# Shaping a minibinder against an Imm30 family immunity protein

The target is an Imm30 family immunity protein from the Telluria group.

Target sequence: MNTILKSKFLELTSAIKKNDLNSVGSIDAVLADIAKENDPSTVAVLLLSLDDNFDFDEGVFSIIHTAEAFDDQTYIPGFLATIPHLFQSSPRWASIVLIRILNHAGSKEALIKSLMQSPEPTKKAVEQLCNQINDQSTDFLSKTVAVLVATK

Starting binder: SSAADVRRARILLDVLEEVFKLAPGDDSDVMRRLRSLYERLKEALREGSPALRAIIADVREVLKEFRRENFDPGNDDQN

Here is the predicted structure of the unmutated complex.
């Protein structure tokens, strides 16, 4: 990750910590600069910036959109690398990210394939997240079943 | 309506869609208000309404209320 990107992620973190109406504009501007670099290593750092305690959902969702702009061969490994931490720190946004993956058949397939080869902490985090989602709504049972099999 | 407000409104529509997916059986007063605001936000975007910024502010406030009532940010019973 180059020096420009490191500086931009410091700005992103600062805007999230500030947590006020000015934060959303700052986040939007910083995300545009991060996206211009088109660096695959930013996926994991973007997802680790998600924060359940941030008051402005549109700012958090913009971070997700920026990470999702990468193809699945970049995005899915980035998600799986972060999920053990993200599930603990921000389970609500982790759930939203997983549901968005499950709602696209190609992305879901990539997730299942990568998960089968993943370390046990990653498999456990994904299993717990699927269980949390299914506890809130039965509408996702058909989509989570194949993922849960891949965690065993 | 500014370009920034248009962008924020489009993102908030996506947020609301995810909220509806995660709580599909929720017919609370707060959820009904969110569904109404979703439709108002779509209409304001389509028409370029000068009320767009005010609707954005309303969505943010009702989302905070919804999270407080249904998804307490400090709730530790969810792992």
């Amino acid at each position: 990750m180059n020096t420009i990107l490191k500086s931009k992620f410091l700005e992103l973190t600062s805007a999230i910590k500030k947590n006020d109406l000015n934060s959303v504009g700052s986040i939007d501007a910083v995300l545009a600069d991060i996206a211009k670099e088109n660096d695959p290593s930013t996926v994991a750092v973007l997802l680790l910036s998600l924060d359940d305690n941030f008051d402005f959902d549109e700012g958090v969702f913009s971070i997700i959109h920026t990470a999702e702009a990468f193809d699945d061969q970049t995005y899915i490994p980035g998600f799986l690398a972060t999920i053990p931490h993200l599930f603990q720190s921000s389970p609500r946004w982790a759930s939203i990210v997983l549901i968005r993956i499950l709602n696209h058949a190609g992305s879901k397939e990539a997730l299942i394939k990568s998960l089968m080869q993943s370390p046990e902490p990653t498999k456990k985090a994904v299993e717990q997240l699927c269980n949390q989602i299914n506890d809130q709504s039965t509408d996702f049972l058909s989509k989570t079943v194949a993922v849960l099999v891949a965690t065993k | 309506s500014s370009a920034a407000d248009v962008r924020r409104a489009r993102i908030l529509l996506d947020v609301l869609e995810e909220v509806f997916k995660l709580a599909p059986g929720d017919d609370s007063d707060v959820m009904r208000r969110l569904r109404s605001l979703y439709e108002r936000l779509k209409e304001a975007l389509r028409e370029g309404s000068p009320a767009l910024r005010a609707i954005i502010a309303d969505v943010r406030e009702v989302l905070k209320e919804f999270r407080r009532e249904n998804f307490d940010p400090g709730n530790d019973d969810q792992n």

Every structure and outcome here is a prediction, with no binding measurement behind it.

## The binder's first and third helices

We begin with two substitutions in the binder, Leu12→Tyr/Asn79→Phe, and the modelled interaction gets much weaker. Leu12, on the first helix, rests against the target's Glu58, while Asn79, at the tail, has no lasting contact. The variant cannot be placed on the target with confidence. We might suspect the bulky ring at position 12, but cannot separate the two changes. The starting binder remains our working design.

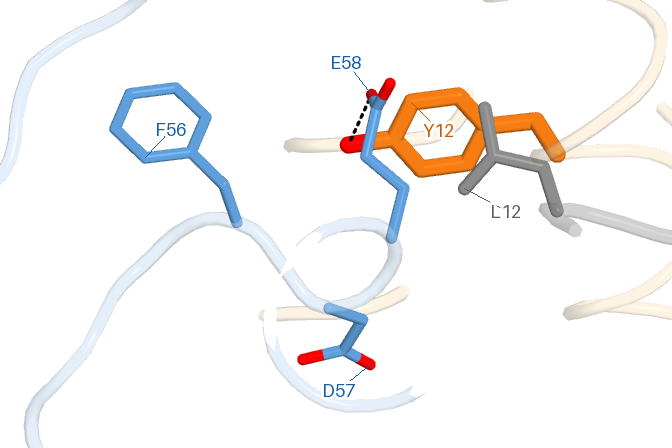
Leu12→Tyr beside target Phe56, Asp57 and Glu58, with the old side chain in gray, the new one in orange and target residues in blue. Here and below, any dashes link polar atoms that lie close in one sampled model; a bond that most other predictions lack is treated as absent in the text.

Further along that helix, Glu18→Lys makes the modelled interaction much weaker. The glutamate lies against the target's Phe61, Ile96 and Arg100, and forms a salt bridge with that arginine. With lysine, no reliable binding arrangement emerges. The likely trouble is that an attraction has become a repulsion between positive charges.

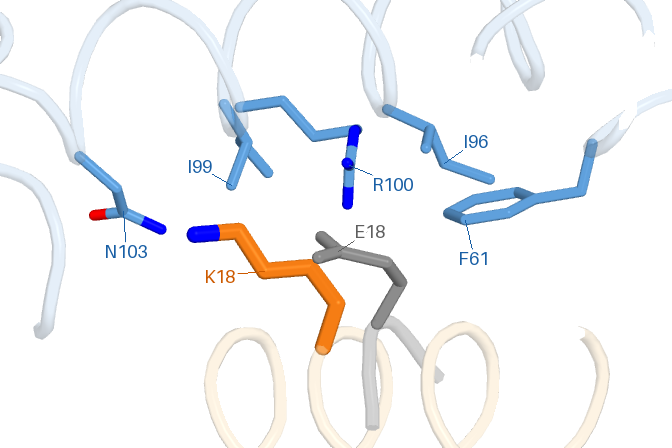
Glu18→Lys, overlaid on the earlier pose, near target Phe61, Ile96 and Arg100.

Now take Phe71→Glu, on the third helix. The modelled interaction weakens. The phenylalanine leans on the target's Arg92, and you might expect a glutamate to pair with that arginine, yet the binder's placement becomes uncertain. Perhaps a flat ring against the arginine is worth more here than an opposite charge.

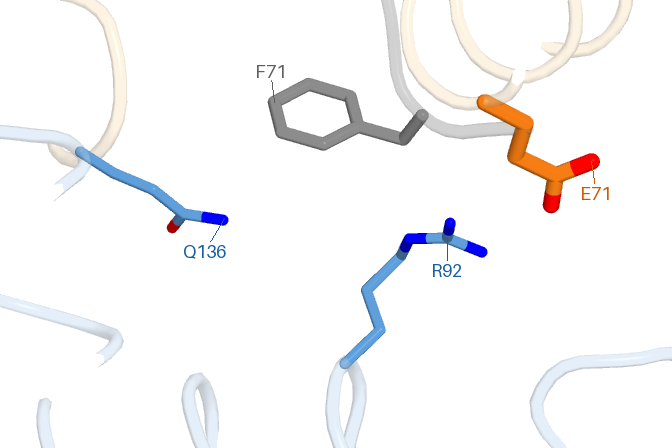
Phe71→Glu, overlaid on the earlier pose, with target Arg92 and Gln136.

Back on the first helix, Arg8→Tyr/Leu12→Arg gives a far weaker modelled interaction. In the working design, Arg8 touches the target's Val24 and Leu12 its Glu58. An arginine at position 12 could in principle pair with that glutamate, but we get no dependable structure to show it, and either substitution could be responsible for the loss.

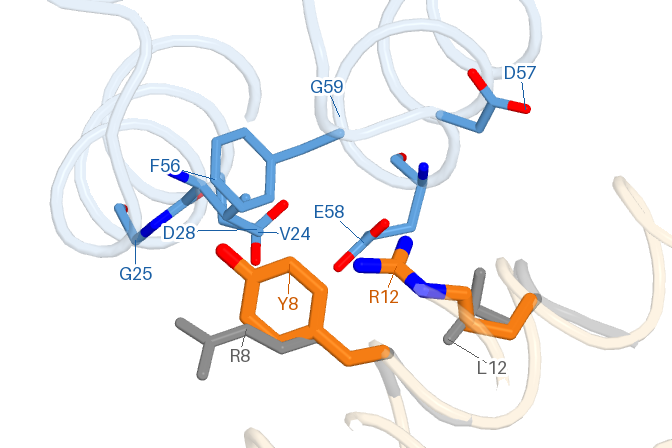
Arg8→Tyr/Leu12→Arg, overlaid on the earlier pose, near target Val24, Asp28 and Glu58.

What about Leu22→Ala, at the end of that helix? The modelled interaction weakens sharply. Leucine reaches a hydrophobic patch formed by the target's Ile96 and Ile99. The variant has no trustworthy pose, but alanine's lone methyl group presumably falls short of the patch and buries less nonpolar surface.

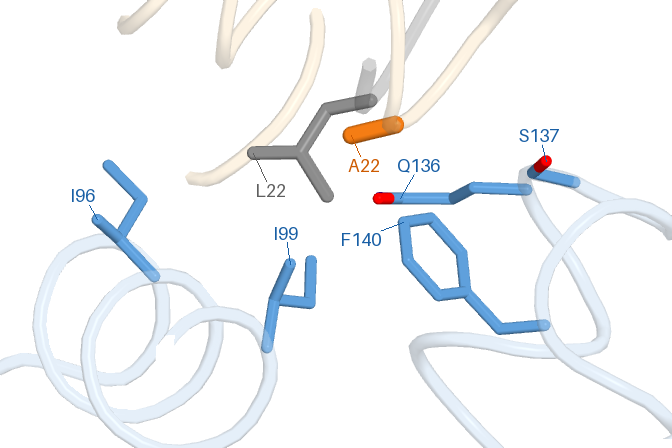
Leu22→Ala near target Ile96, Ile99 and Phe140.

## The target's acidic stretch

With Leu63→Phe, on the third helix, the modelled interaction becomes much weaker. Leu63 sits against the target's Asp57, and with phenylalanine there the docking is uncertain. Both side chains are hydrophobic, which points to shape: a larger, rigid ring may not fit where the branched leucine does.

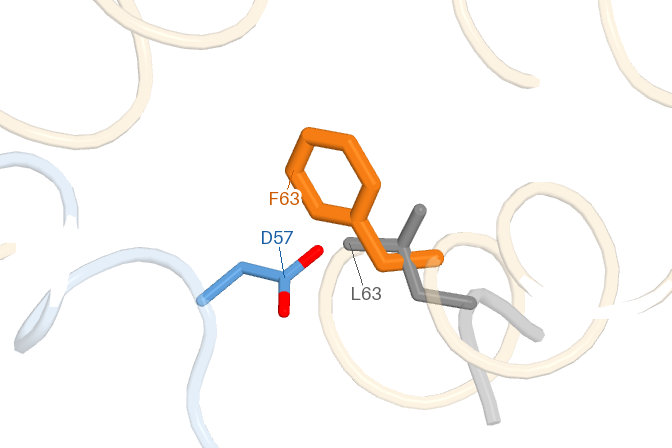
Leu63→Phe beside target Asp57.

One turn away, Arg60→Tyr greatly weakens the modelled interaction. The arginine does two jobs, lying against the target's Phe56 and making a salt bridge to its Glu58. We cannot say where the tyrosine ends up. A ring could conceivably do the packing, but it carries no positive charge, so the missing salt bridge is a plausible cause.

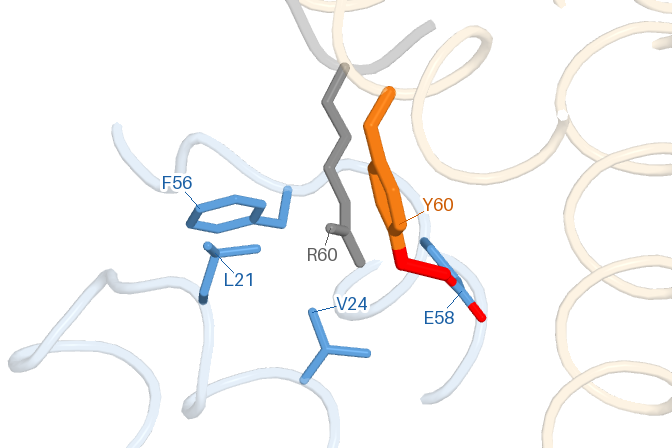
Arg60→Tyr among target Leu21, Val24, Phe56 and Glu58.

The pair Arg60→Ile/Arg67→Tyr also leaves the modelled interaction far weaker. It removes the binder's charged partners for the target's Glu58 and Asp57, respectively, and no convincing complex forms. That fits an acidic surface favoring positive side chains, though this variant cannot tell us what each arginine contributes.

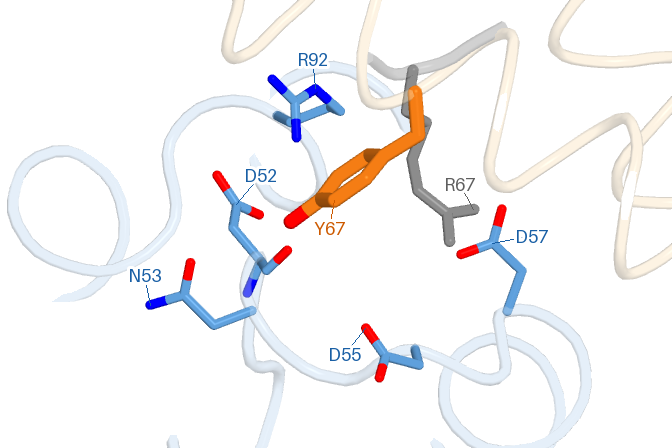
Arg67→Tyr, overlaid on the earlier pose, near target Asp55, Asp57 and Arg92.

## Across the face, from target Glu58 to Arg100

Next comes Glu18→Gln/Phe71→Tyr, and the modelled interaction gets weaker. Glutamine keeps the shape of Glu18 but lacks the charge that pairs with the target's Arg100. Tyrosine keeps the ring that meets the target's Arg92 and adds a hydroxyl. Losing the charge could explain the result, but with two changes and an uncertain pose, that is only an inference.

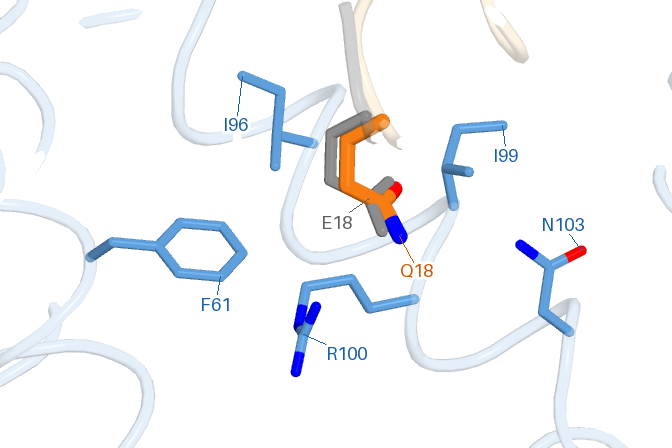
Glu18→Gln near target Phe61, Ile96 and Arg100.

For Leu12→Arg/Arg60→Gln, the result is a much weaker modelled interaction. Both original residues touch the target's Glu58, so in effect a positive charge moves from the third helix to the first. The binder then finds no clear position. Simply having an arginine somewhere near this glutamate does not seem to be enough.

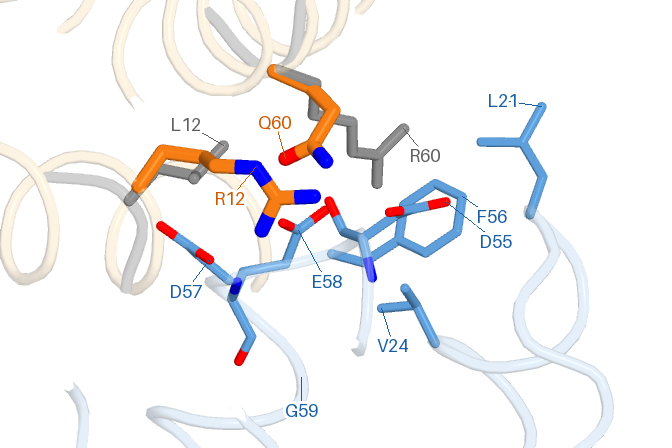
Leu12→Arg/Arg60→Gln, overlaid on the earlier pose, around target Phe56, Asp57 and Glu58.

Glu18→Tyr leaves the modelled interaction about the same. The salt bridge goes, but tyrosine hydrogen-bonds to the target's Arg100, keeps the packing against Phe61 and Ile96, and reaches Ile99. Elsewhere, binder Lys21 gains contact with target Phe140 and a backbone hydrogen bond to Ser137, while binder Arg8 leaves target Val24. The gains appear to balance the losses, and the working design keeps its glutamate.

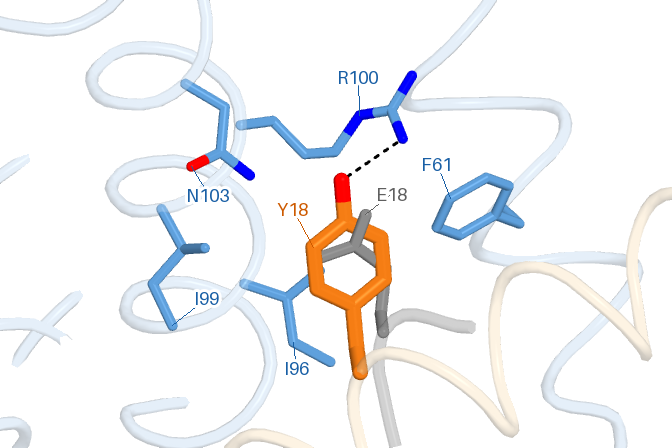
Glu18→Tyr with target Phe61, Ile96, Ile99 and Arg100.

When we make Lys21→Pro, the modelled interaction weakens. This lysine only grazes the target's Asn103, Ser137 and Phe140, so its contacts explain little, and the variant's own pose is unreliable. Proline lacks the backbone hydrogen a helix uses, and may distort the end of the first helix, right beside the binder's Leu22.

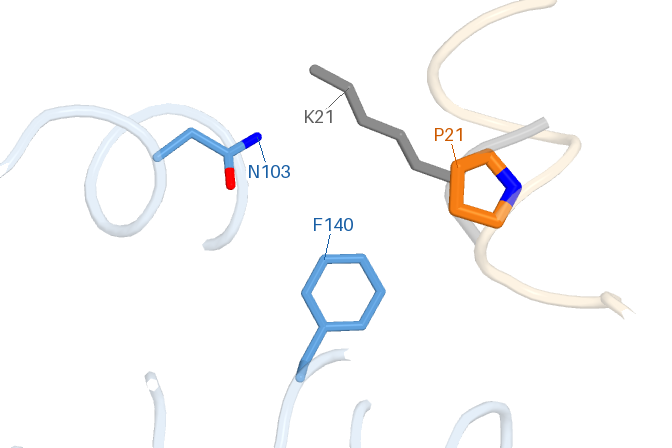
Lys21→Pro near target Asn103 and Phe140.

## The binder's arginines and its tail

Near the start of the first helix, Arg8→Ser makes the modelled interaction much stronger. Where arginine touched the target's Val24, serine settles against its Glu58 and hydrogen-bonds to it. A short polar side chain probably fits this spot more easily, with less flexibility to give up on binding. Notice that an acidic neighborhood does not make every arginine useful. This variant becomes the working design.

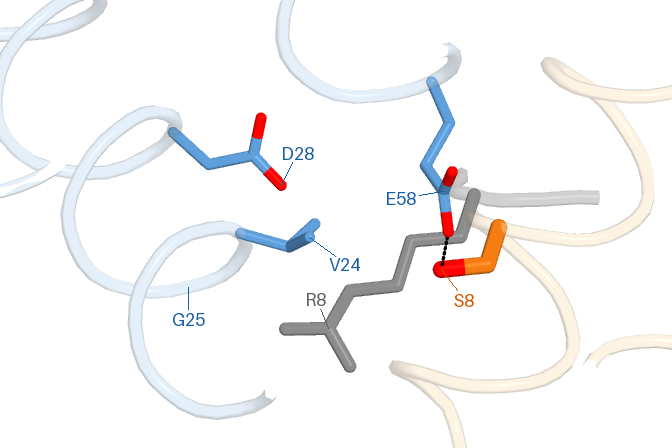
Arg8→Ser among target Val24, Gly25, Asp28 and Glu58.

On that new background, Arg60→Asp produces a far weaker modelled interaction. The long positive side chain that met the target's Phe56 and Glu58 is now short and negative, and no credible pose remains. Repulsion from Glu58 is likely. Since neutral tyrosine also fared badly, the arginine's own charge and reach probably matter too.

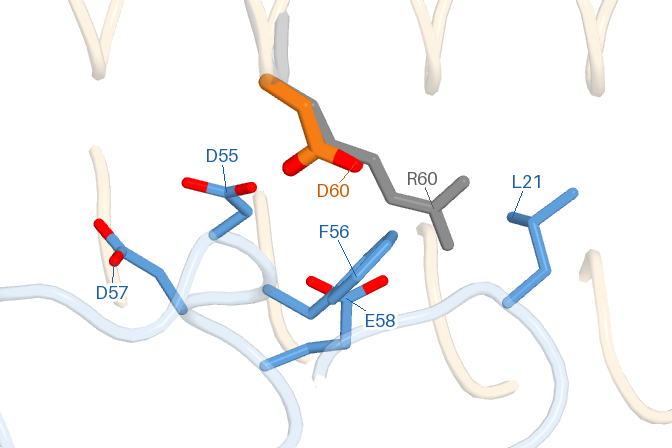
Arg60→Asp, overlaid on the earlier pose, near target Asp55, Phe56 and Glu58.

Out in the binder's tail, Asp76→Glu leaves the modelled interaction essentially unchanged. Neither residue makes a persistent contact with the target, and the charge is the same, so there is little for the extra length to affect. We keep the aspartate.

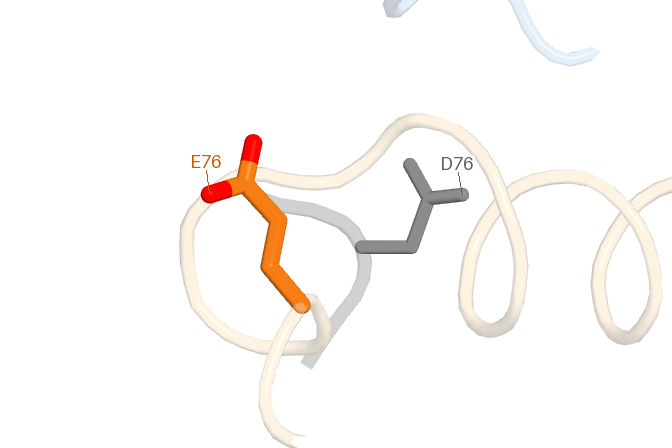
Asp76→Glu, with the old binder overlaid on the new pose and no target residue close enough to draw.

With Arg7→His, on the first helix, the modelled interaction gets much weaker. Histidine still touches the target's Asp28, but the arginine's salt bridge to it becomes a hydrogen bond. Far away, binder Pro24 loses contact with target Ser137. Histidine is shorter and mostly uncharged at neutral pH, so it may anchor this end of the helix less well.

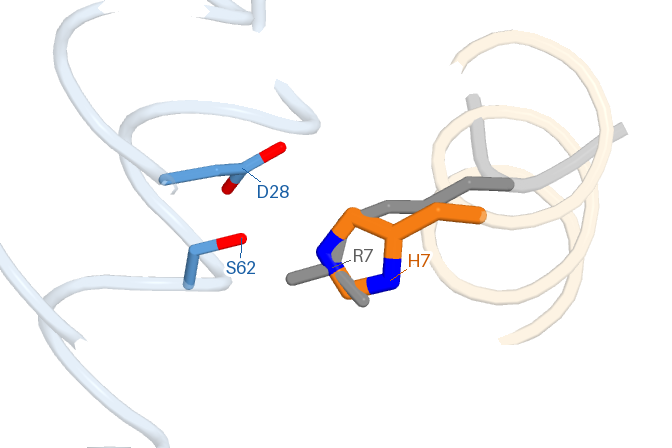
Arg7→His beside target Asp28 and Ser62.

Now consider Arg67→Tyr on its own: the modelled interaction weakens greatly. In the current working design, this arginine forms salt bridges with the target's Asp55 and Asp57 and hydrogen-bonds to the backbone of its Asp52. It also lies against the target's Arg92, despite their like charges. Tyrosine would relieve that repulsion, yet gives no well-defined complex, which suggests that the polar network outweighs it. Arg67 stays.

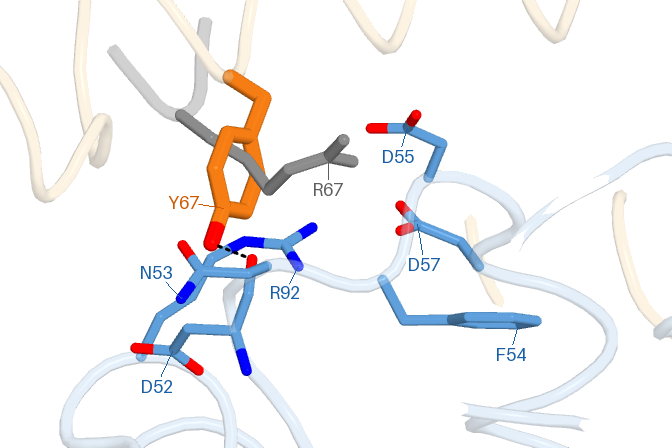
Arg67→Tyr among target Asp52, Asp55, Asp57 and Arg92.

## Around target Gln136 and His65

Taken alone, Phe71→Tyr strengthens the modelled interaction. The ring still rests on the target's Arg92, and the tyrosine adds a hydrogen bond to its Gln136. Binder Leu22 also picks up contact with target Ile133. Keeping the ring while adding a polar tip seems to suit this site, and Tyr71 joins the working design. That casts suspicion on Glu18→Gln in the earlier pair, although that variant also lacked Ser8.

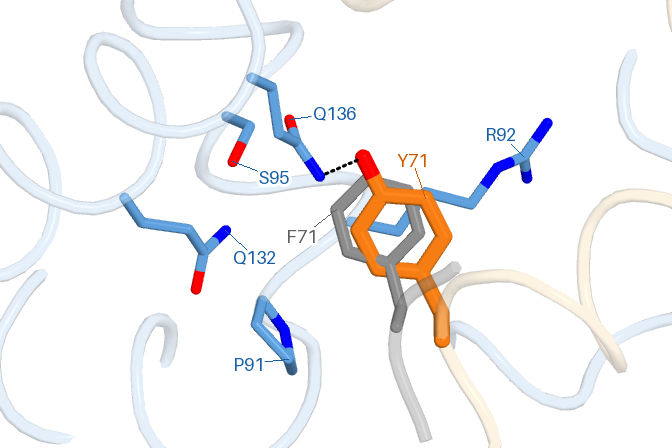
Phe71→Tyr near target Arg92, Ser95 and Gln136.

With Asp14→Glu/Ala23→Phe, the modelled interaction gets stronger. On the first helix, the longer Glu14 keeps the contact with target Phe61 and reaches its His65 for a hydrogen bond. In the following loop, Phe23 lies against target Gln136, which alanine only brushed. Binder Arg7 gains a hydrogen bond to target Ser62, while Tyr71 loses its bond to target Gln136, so that bond appears dispensable. Extra reach may help at either position, but we cannot divide the credit. Both substitutions are kept.

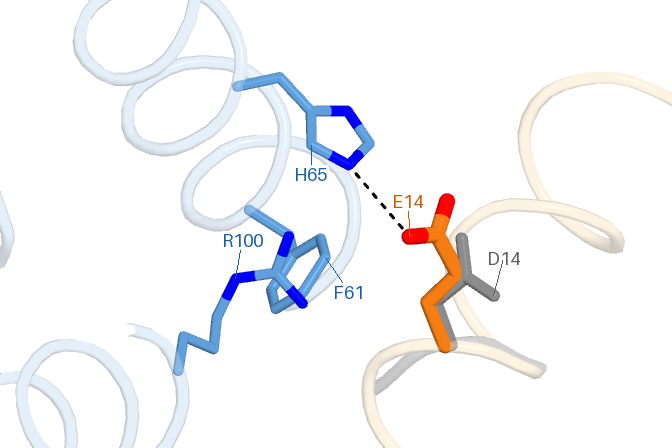
Asp14→Glu with target Phe61, His65 and Arg100.

## The whole interface

The best design overall carries Arg8→Ser/Asp14→Glu/Ala23→Phe/Phe71→Tyr, and its modelled interaction is much stronger than the starting binder's.

Final binder: SSAADVRSARILLEVLEEVFKLFPGDDSDVMRRLRSLYERLKEALREGSPALRAIIADVREVLKEFRRENYDPGNDDQN

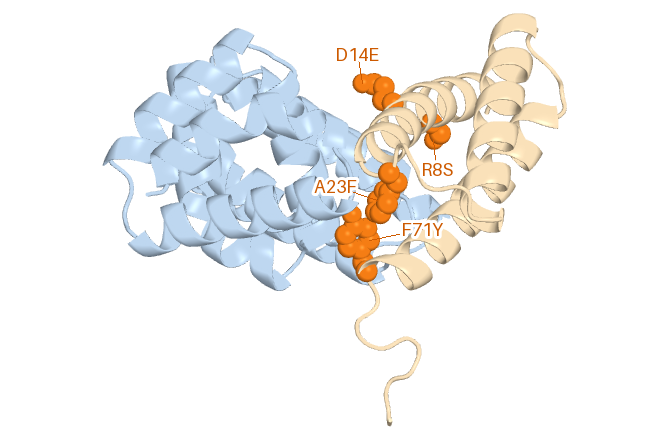
The final complex, with the target in pale blue, the binder in pale orange and side chains that differ from the start as orange spheres.

So what does this target want? The predictions favor arginines at binder positions 7, 60 and 67, paired in the final model with the target's Asp28, Glu58 and Asp55, respectively. Position 8 does better with a small hydrogen-bonding serine, facing target Glu58.

They also favor nonpolar side chains of fitting size. Binder Leu22 covers the patch around target Ile99, while Leu12 and Leu63 rest on target Glu58 and Asp57. Binder Ile11 and Val15 meet target Phe61, though neither was varied. Position 18 seems to need both packing and a polar link to target Arg100, which glutamate and tyrosine supply about equally well.

Toward the edges, the preference is for an aromatic ring at position 71 against target Arg92, with tyrosine ahead of phenylalanine, and for the combination of Glu14 and Phe23, reaching target His65 and Gln136.

The predictions argue against replacing the salt-bridging arginines, putting lysine at 18 or glutamate at 71, trimming Leu22 to alanine, enlarging Leu63 to phenylalanine, or placing proline at 21. Tyrosine and arginine at 12 also look risky, though each was tried only alongside another substitution.